Engineer: The target is an anti-sigma factor antagonist from Kutzneria, with this sequence: MTDPHSTLEVVREDEEHAVVVRVLGELDMATTPLLAQRLYEAESTVVPPTPVVLDLGRLRFIGSTGLALLIEHHRRCAELGIELRLVADHNAVLKPLHLTSLDTIFTVVPTMRQALDIEG

The starting design is a 94-residue minibinder: SKEEELLVKIIKEARKEQGVKIEDLAKFLKKDPQKFLRSVFRLLIKNGVSKKEARKMVREFARILFLFYSEKGLKEGGAPIVIDVDGEQFVINN

Here is the predicted structure of the unmutated complex.
Amino acid sequence: MTDPHSTLEVVREDEEHAVVVRVLGELDMATTPLLAQRLYEAESTVVPPTPVVLDLGRLRFIGSTGLALLIEHHRRCAELGIELRLVADHNAVLKPLHLTSLDTIFTVVPTMRQALDIEG
Amino acid sequence: SKEEELLVKIIKEARKEQGVKIEDLAKFLKKDPQKFLRSVFRLLIKNGVSKKEARKMVREFARILFLFYSEKGLKEGGAPIVIDVDGEQFVINN
């Protein structure tokens, strides 16, 4: 459920081979709780080896609170035997990940098609 | 780019020297960015980067840090961040 004053929109779509969570807008201290709730729900309903795909392609901003959330849910997915796949192809997300080496921890692909074509 | 890949290597080395896990780097940088940036500068010098180039690289990395790890600095008019590296101050404004 989206807060009407939120700068973040989160849409869930269940695919045959993935649970997709799409994010649009800005992920910061004010909006991170919405995504946290939706990721928790997706992770609680997925049966391995089905992955959770987080589509960040329309995200205009991710702050440190948002990054911490991604790290936390990466750990939760690993504990549950679930793969978490990130979709992003733009510098607002890719450059901070690369400079901090978080791209060696996360599975990041440039398109939704690639995220859905990976058998996990 | 070559500059970016060198920064990645230096940041990794600086992180390892500080005993900071990859997943904890964001927290460490938010708490004490000066200490980390000074380590990055020193390691760039050790790897043959001139002082002029090293200051430029640290400035660009600091700008990325401010944007990425400061939720409101650049977007909401927060106070400028002053970083002192090798006797030179970098002011990062919103």
């Amino acid at each position: 459920m989206t807060d009407p004053h939120s700068t973040l929109e989160v849409v869930r779509e269940d695919e045959e081979h993935a649970v997709v969570v799409r994010v649009l807008g800005e992920l910061d201290m004010a909006t991170t709780p919405l995504l946290a709730q939706r990721l928790y729900e997706a992770e609680s309903t997925v049966v391995p080896p089905t992955p959770v795909v987080l589509d960040l392609g329309r995200l205009r901003f991710i702050g440190s609170t948002g990054l911490a959330l991604l790290i936390e849910h990466h750990r939760r997915c690993a504990e549950l035997g679930i793969e978490l796949r990130l979709v992003a192809d733009h510098n607002a997300v890719l450059k901070p990940l690369h400079l901090t080496s978080l791209d060696t921890i996360f599975t990041v692909v440039p398109t939704m098609r690639q995220a859905l074509d990976i058998e996990g | 780019s070559k500059e970016e890949e060198l920064l990645v290597k230096i940041i990794k080395e600086a992180r390892k020297e500080q005993g900071v896990k990859i997943e904890d780097l964001a927290k460490f940088l938010k708490k004490d960015p000066q200490k980390f940036l000074r380590s990055v500068f020193r390691l760039l010098i050790k790897n043959g980067v001139s002082k002029k180039e090293a200051r430029k690289m640290v400035r660009e990395f600091a700008r990325i840090l401010f944007l990425f790890y400061s939720e409101k600095g650049l977007k909401e008019g927060g106070a400028p961040i002053v970083i002192d590296v090798d006797g030179e101050q970098f002011v990062i404004n919103n």

Where does it sit?

Analyst: Mainly against target helices, covering a largely nonpolar stretch from Lys95 to Ile105 and reaching Ser64 and Ile71. All structures and binding outcomes here are computed predictions, with nothing measured.

Engineer: What does Ala26Pro do in the binder's second helix?

Analyst: Predicted binding is stronger, and the swap is kept. Alanine has no steady contact, whereas proline rests against target Ser64, Leu67 and Ile71. Its compact ring probably fills space that a methyl group leaves empty.

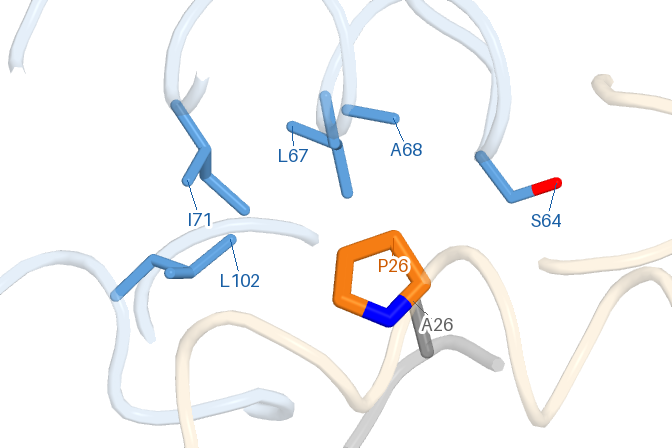
Ala26Pro, with the old side chain gray, the new one orange, and target residues including Ser64, Leu67 and Ile71 blue. Only one of the repeated predictions is pictured each time, with dashes for its possible hydrogen bonds; the text goes by what most predictions agree on, which may be fewer bonds.

Engineer: And Phe61Ser, in the fourth helix?

Analyst: Predicted affinity is about level, so phenylalanine stays. Serine gives up the contact with target Leu99, and binder Glu23 leaves target Ile71. Neither contact appears essential.

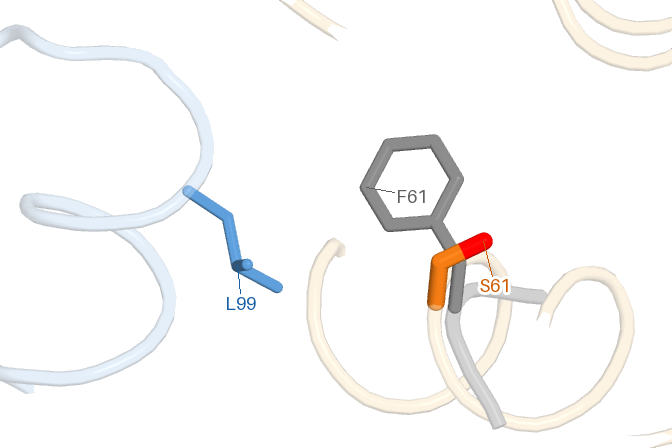
Phe61Ser beside target Leu99.

Engineer: What about Pro26Phe/Lys27Ala/Glu71Val?

Analyst: Predicted binding is far weaker, with no reliable placement for the mutant. Beforehand, Pro26 sits against the target, Lys27 grazes target Ala68, and loop residue Glu71 has no steady partner. Phenylalanine may crowd proline's spot, but the swaps cannot be separated.

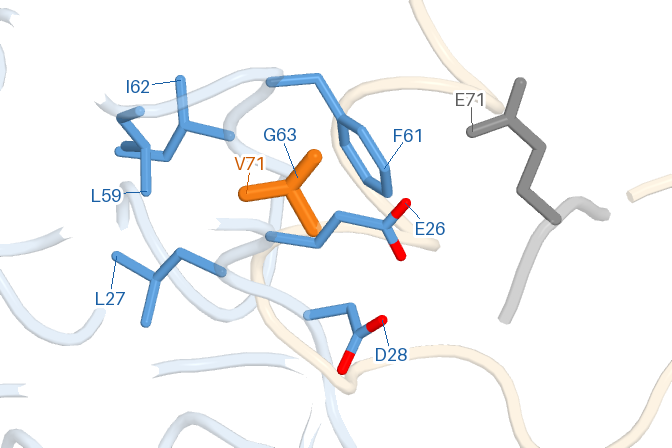
Glu71Val overlaid on the earlier pose, near target Glu26, Asp28 and Phe61.

Engineer: How does Glu71Tyr fare alone?

Analyst: Predicted binding hardly changes, and the swap is dropped. Neither side chain steadily touches the target. Binder Lys30 loses its hydrogen bond to target Thr65, at no evident net cost.

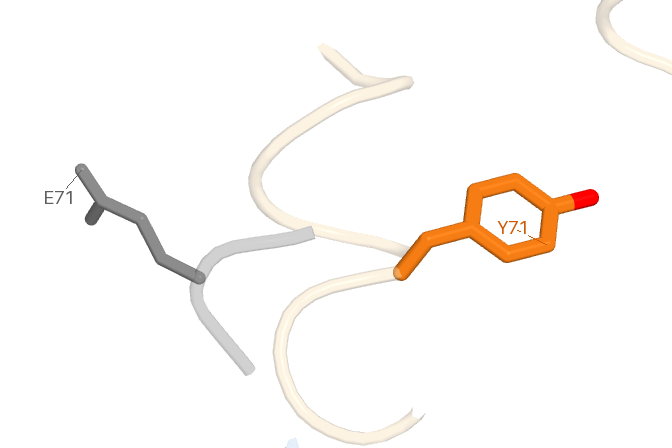
Glu71Tyr, with the old binder overlaid on the new pose and no target residue close enough to draw.

Engineer: What happens with Ile11Phe in the first helix?

Analyst: Predicted affinity falls. Isoleucine nestles against target Leu99, which phenylalanine only brushes, and binder Ile64 loses that leucine too. The larger, flat ring seems to disturb their shared packing.

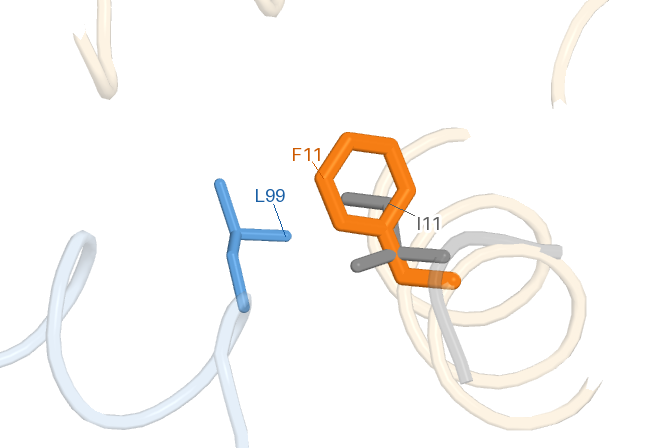
Ile11Phe next to target Leu99.

Engineer: And Glu60Leu, in the fourth helix?

Analyst: Predicted binding is much weaker, and the binder's position becomes uncertain. Glutamate only skims target Lys95. Its negative charge may help near that lysine, but the contacts alone don't explain so large a loss.

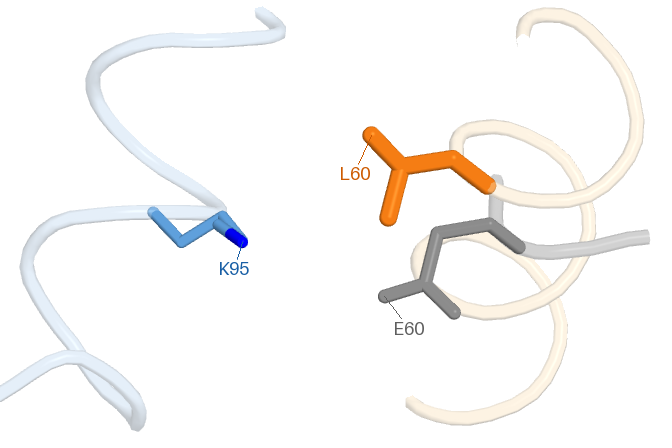
Glu60Leu with target Lys95.

Engineer: What does Ile22Pro do in the second helix?

Analyst: Predicted affinity falls sharply, leaving no trustworthy arrangement. Isoleucine lies against target Ser101, Leu102 and Ile105. Proline has less reach and no backbone amide hydrogen, so it may sacrifice that packing or distort the helix.

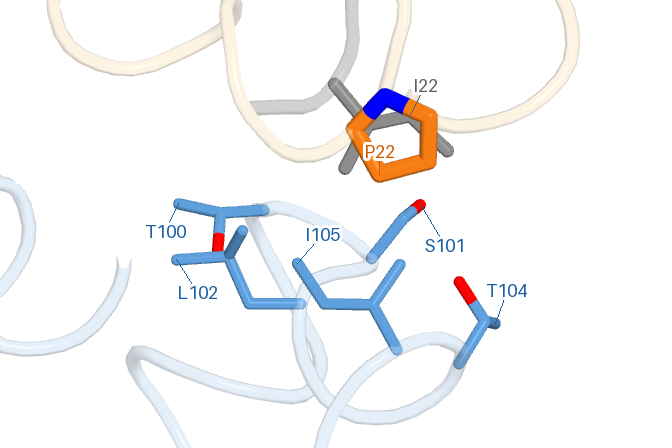
Ile22Pro among target Ser101, Leu102 and Ile105.

Engineer: How about Ile64Met/Glu71Gln/Lys75Leu?

Analyst: This mutant's predicted binding is far weaker, and its docking is unresolved. In the best design so far, fourth-helix Ile64 meets target Lys95 and Leu99, while the two loop residues lack steady contacts. Flexible methionine might fit less snugly, though its effect isn't isolated.

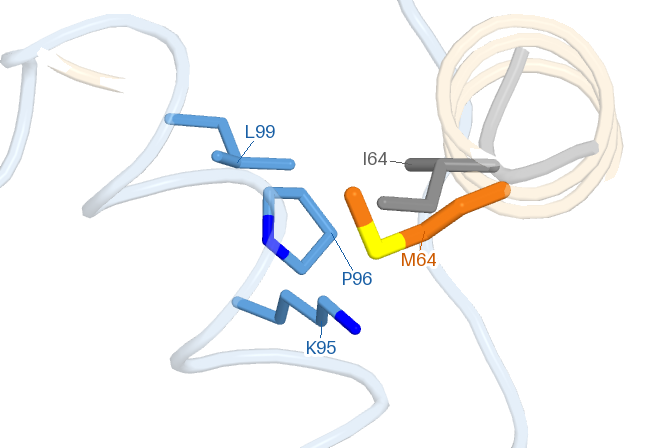
Ile64Met overlaid on the earlier pose, with target Lys95, Pro96 and Leu99.

Engineer: And Glu4Gln/Glu60Trp/Phe68Leu?

Analyst: Predicted affinity falls steeply, with no dependable model of the complex. Before the swaps, binder Glu4 touches target His98, Glu60 grazes target Lys95, and loop residue Phe68 covers target Ile62, Gly63 and Pro96. Losing the aromatic cover or either negative charge could contribute.

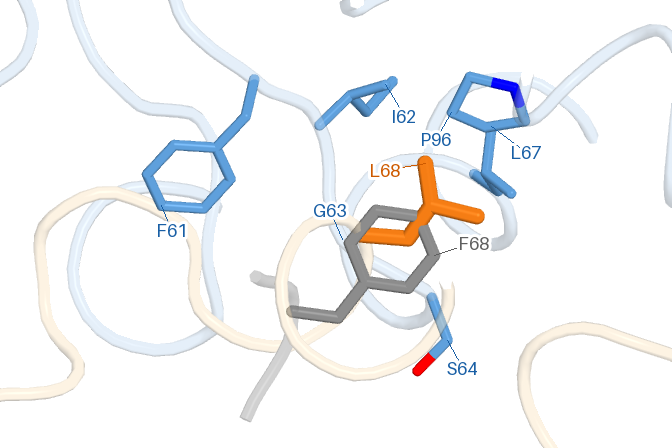
Phe68Leu overlaid on the earlier pose, near target Ile62, Gly63 and Pro96.

Engineer: What comes of Lys27Leu/Lys30Glu/Gln34Glu, across the second and third helices?

Analyst: Predicted binding is far stronger, and all three join Pro26 in the best design so far. Leu27 settles onto target Ala68, which lysine only brushed, and binder Pro26 now reaches it too. Glu30 hydrogen-bonds to target Ser64 and Thr65, where lysine bonded only to Thr65. Position 34 has no steady contact either way, and binder Phe61 leaves target Leu99. Leucine plausibly suits alanine's methyl group, and a carboxylate suits the neighbouring hydrogen-bond donors, but no single swap can take the credit.

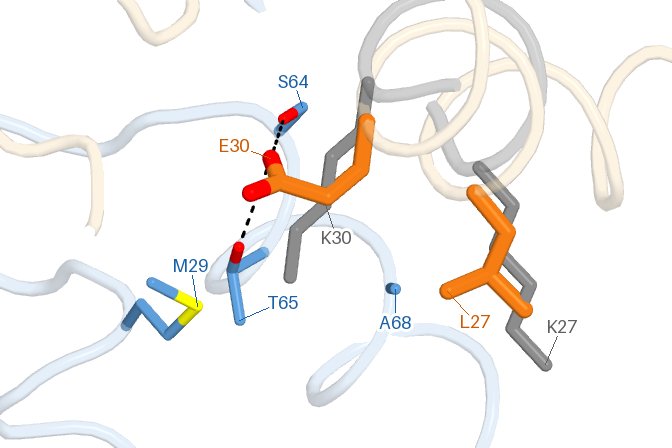
Lys30Glu and Lys27Leu with target Ser64, Thr65 and Ala68.

Engineer: What about Glu4Asp/Pro26Val/Leu65Ile?

Analyst: Predicted affinity falls. Binder position 4 trades packing against target His98 for a salt bridge to Lys95. Val26 keeps proline's other contacts but misses target Ala68, as does binder Leu27. In the fourth helix, Ile65 retains the backbone hydrogen bond to target Ser64 and contact with Pro96, but loses Thr100. Binder Phe61 regains target Leu99, yet the lost packing may outweigh the gains.

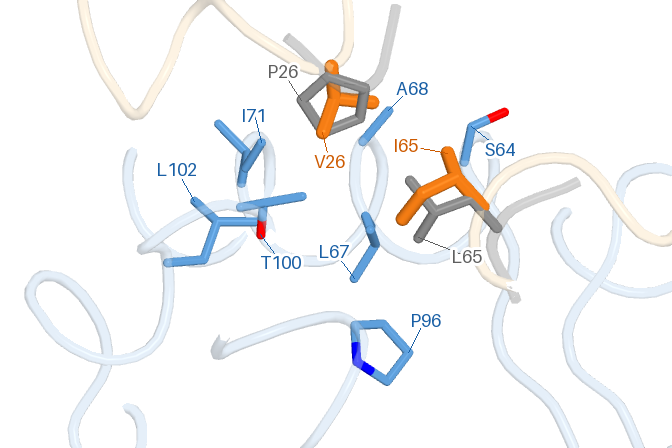
Pro26Val and Leu65Ile with target Ser64, Ala68, Pro96 and Thr100.

Engineer: And Val8Trp, in the first helix?

Analyst: Much weaker binding is predicted, and the mutant cannot be placed with confidence. Valine tucks against target His98 and Leu99, where tryptophan is probably too bulky.

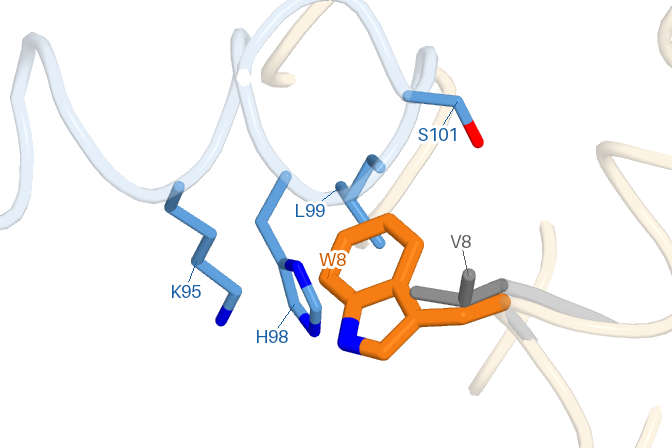
Val8Trp overlaid on the earlier pose, beside target His98 and Leu99.

Engineer: What does Phe66Gly do in the loop after the fourth helix?

Analyst: Predicted affinity rises, so glycine is carried forward. Phenylalanine leans on target Ser64, whereas glycine only grazes target Met1 and Phe61, and binder Leu65 now packs against Ser64. Removing the ring may let the neighbouring backbone settle closer.

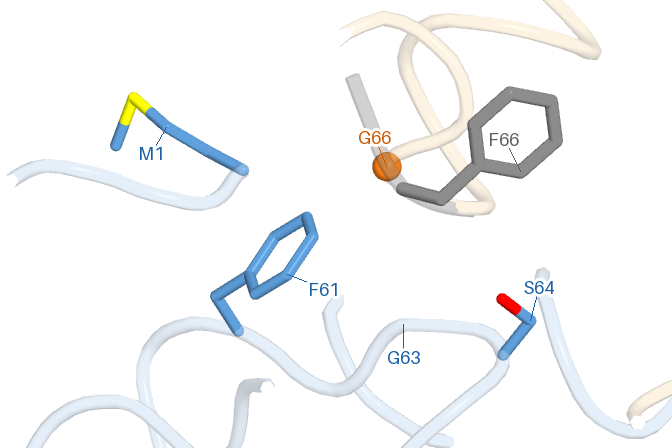
Phe66Gly with target Met1, Phe61, Gly63 and Ser64.

Engineer: How does Glu71Ile compare?

Analyst: Predicted binding is essentially unchanged, so glutamate stays. It brushes target Met29, while isoleucine finds no steady partner, suggesting this loop position offers little to grip.

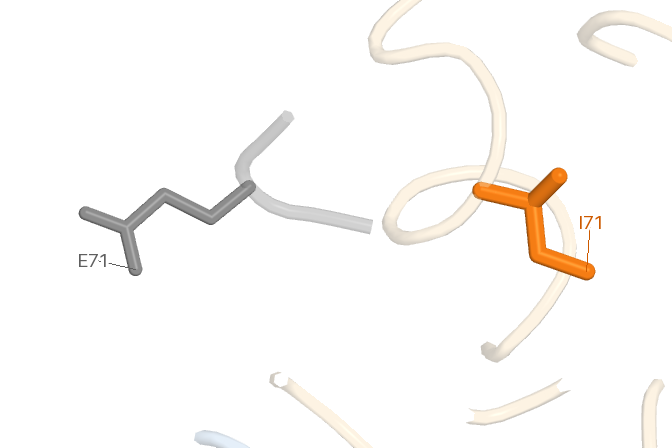
Glu71Ile, with the old binder overlaid on the new pose and no target residue within drawing range.

Engineer: And Pro26Leu?

Analyst: Predicted binding is weaker. Leucine keeps target Ser64, Leu67 and Ile71 but misses Ala68. Binder Glu30 also loses its packing against target Ser64 and Thr65 and its hydrogen bond to the Thr65 backbone. As with valine and phenylalanine in the combined mutants, the shape may fit less well than proline's ring.

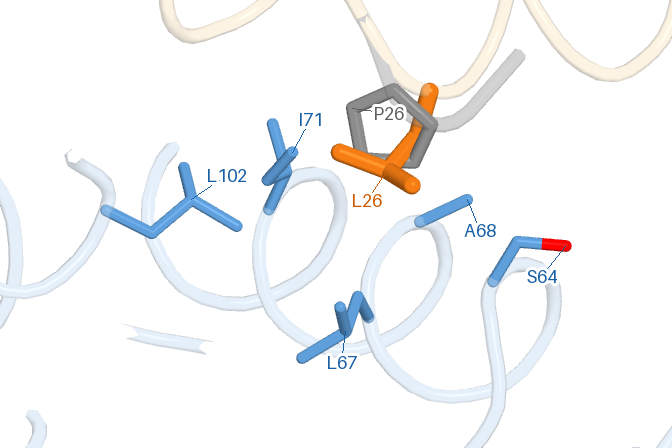
Pro26Leu among target Ser64, Leu67, Ala68 and Ile71.

Engineer: What about Leu67Asn in the binder's loop?

Analyst: Predicted affinity falls. Asparagine hydrogen-bonds to target Ser64, which leucine only skimmed, but binder Leu65 stops packing against that serine. The new bond may not repay the lost packing and the cost of shedding water.

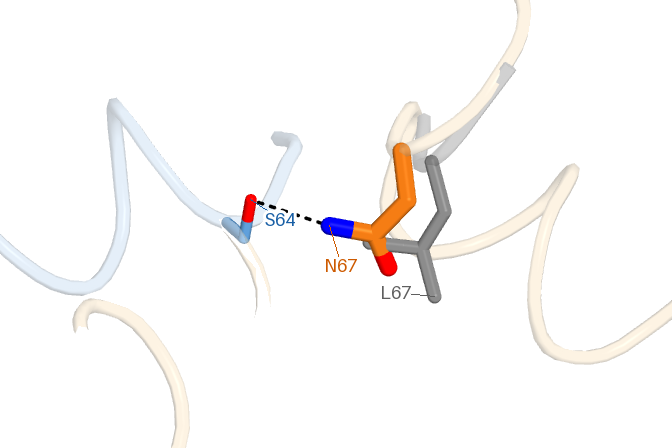
Leu67Asn beside target Ser64.

Engineer: Which design is best overall?

Analyst: Ala26Pro/Lys27Leu/Lys30Glu/Gln34Glu/Phe66Gly, with far stronger predicted binding than the start. Its sequence is: SKEEELLVKIIKEARKEQGVKIEDLPLFLEKDPEKFLRSVFRLLIKNGVSKKEARKMVREFARILGLFYSEKGLKEGGAPIVIDVDGEQFVINN

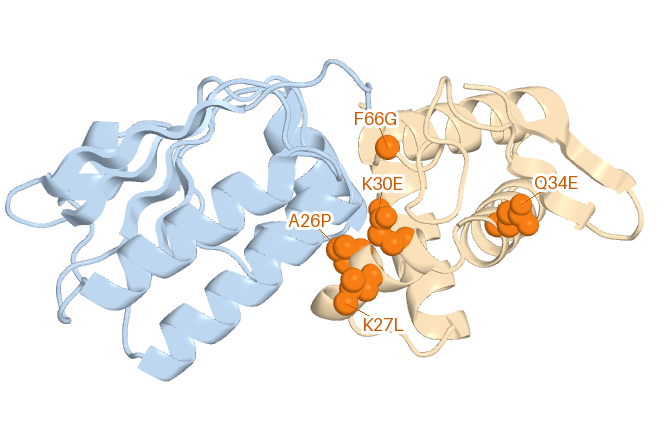
The final complex, with the target pale blue, the binder pale orange, and side chains that differ from the start as orange spheres.

Engineer: What does this target want from a binder?

Analyst: The predictions favor closely fitted nonpolar side chains: binder Val8, Ile11 and Ile64 around target Leu99, Ile22 against target Leu102, and Leu65 over target Pro96 and Thr100, with its backbone bonded to Ser64. Along the target helix from Ser64 to Ile71, they favor the binder's compact Pro26 and, as part of a combined change, nonpolar Leu27 and hydrogen-bond-accepting Glu30. They also prefer glycine at binder position 66 and keeping Glu60.

They argue against aromatic bulk at binder positions 8 and 11, proline at 22, and a hydrogen bond gained at the expense of packing. Single swaps at binder position 71 bring no predicted benefit.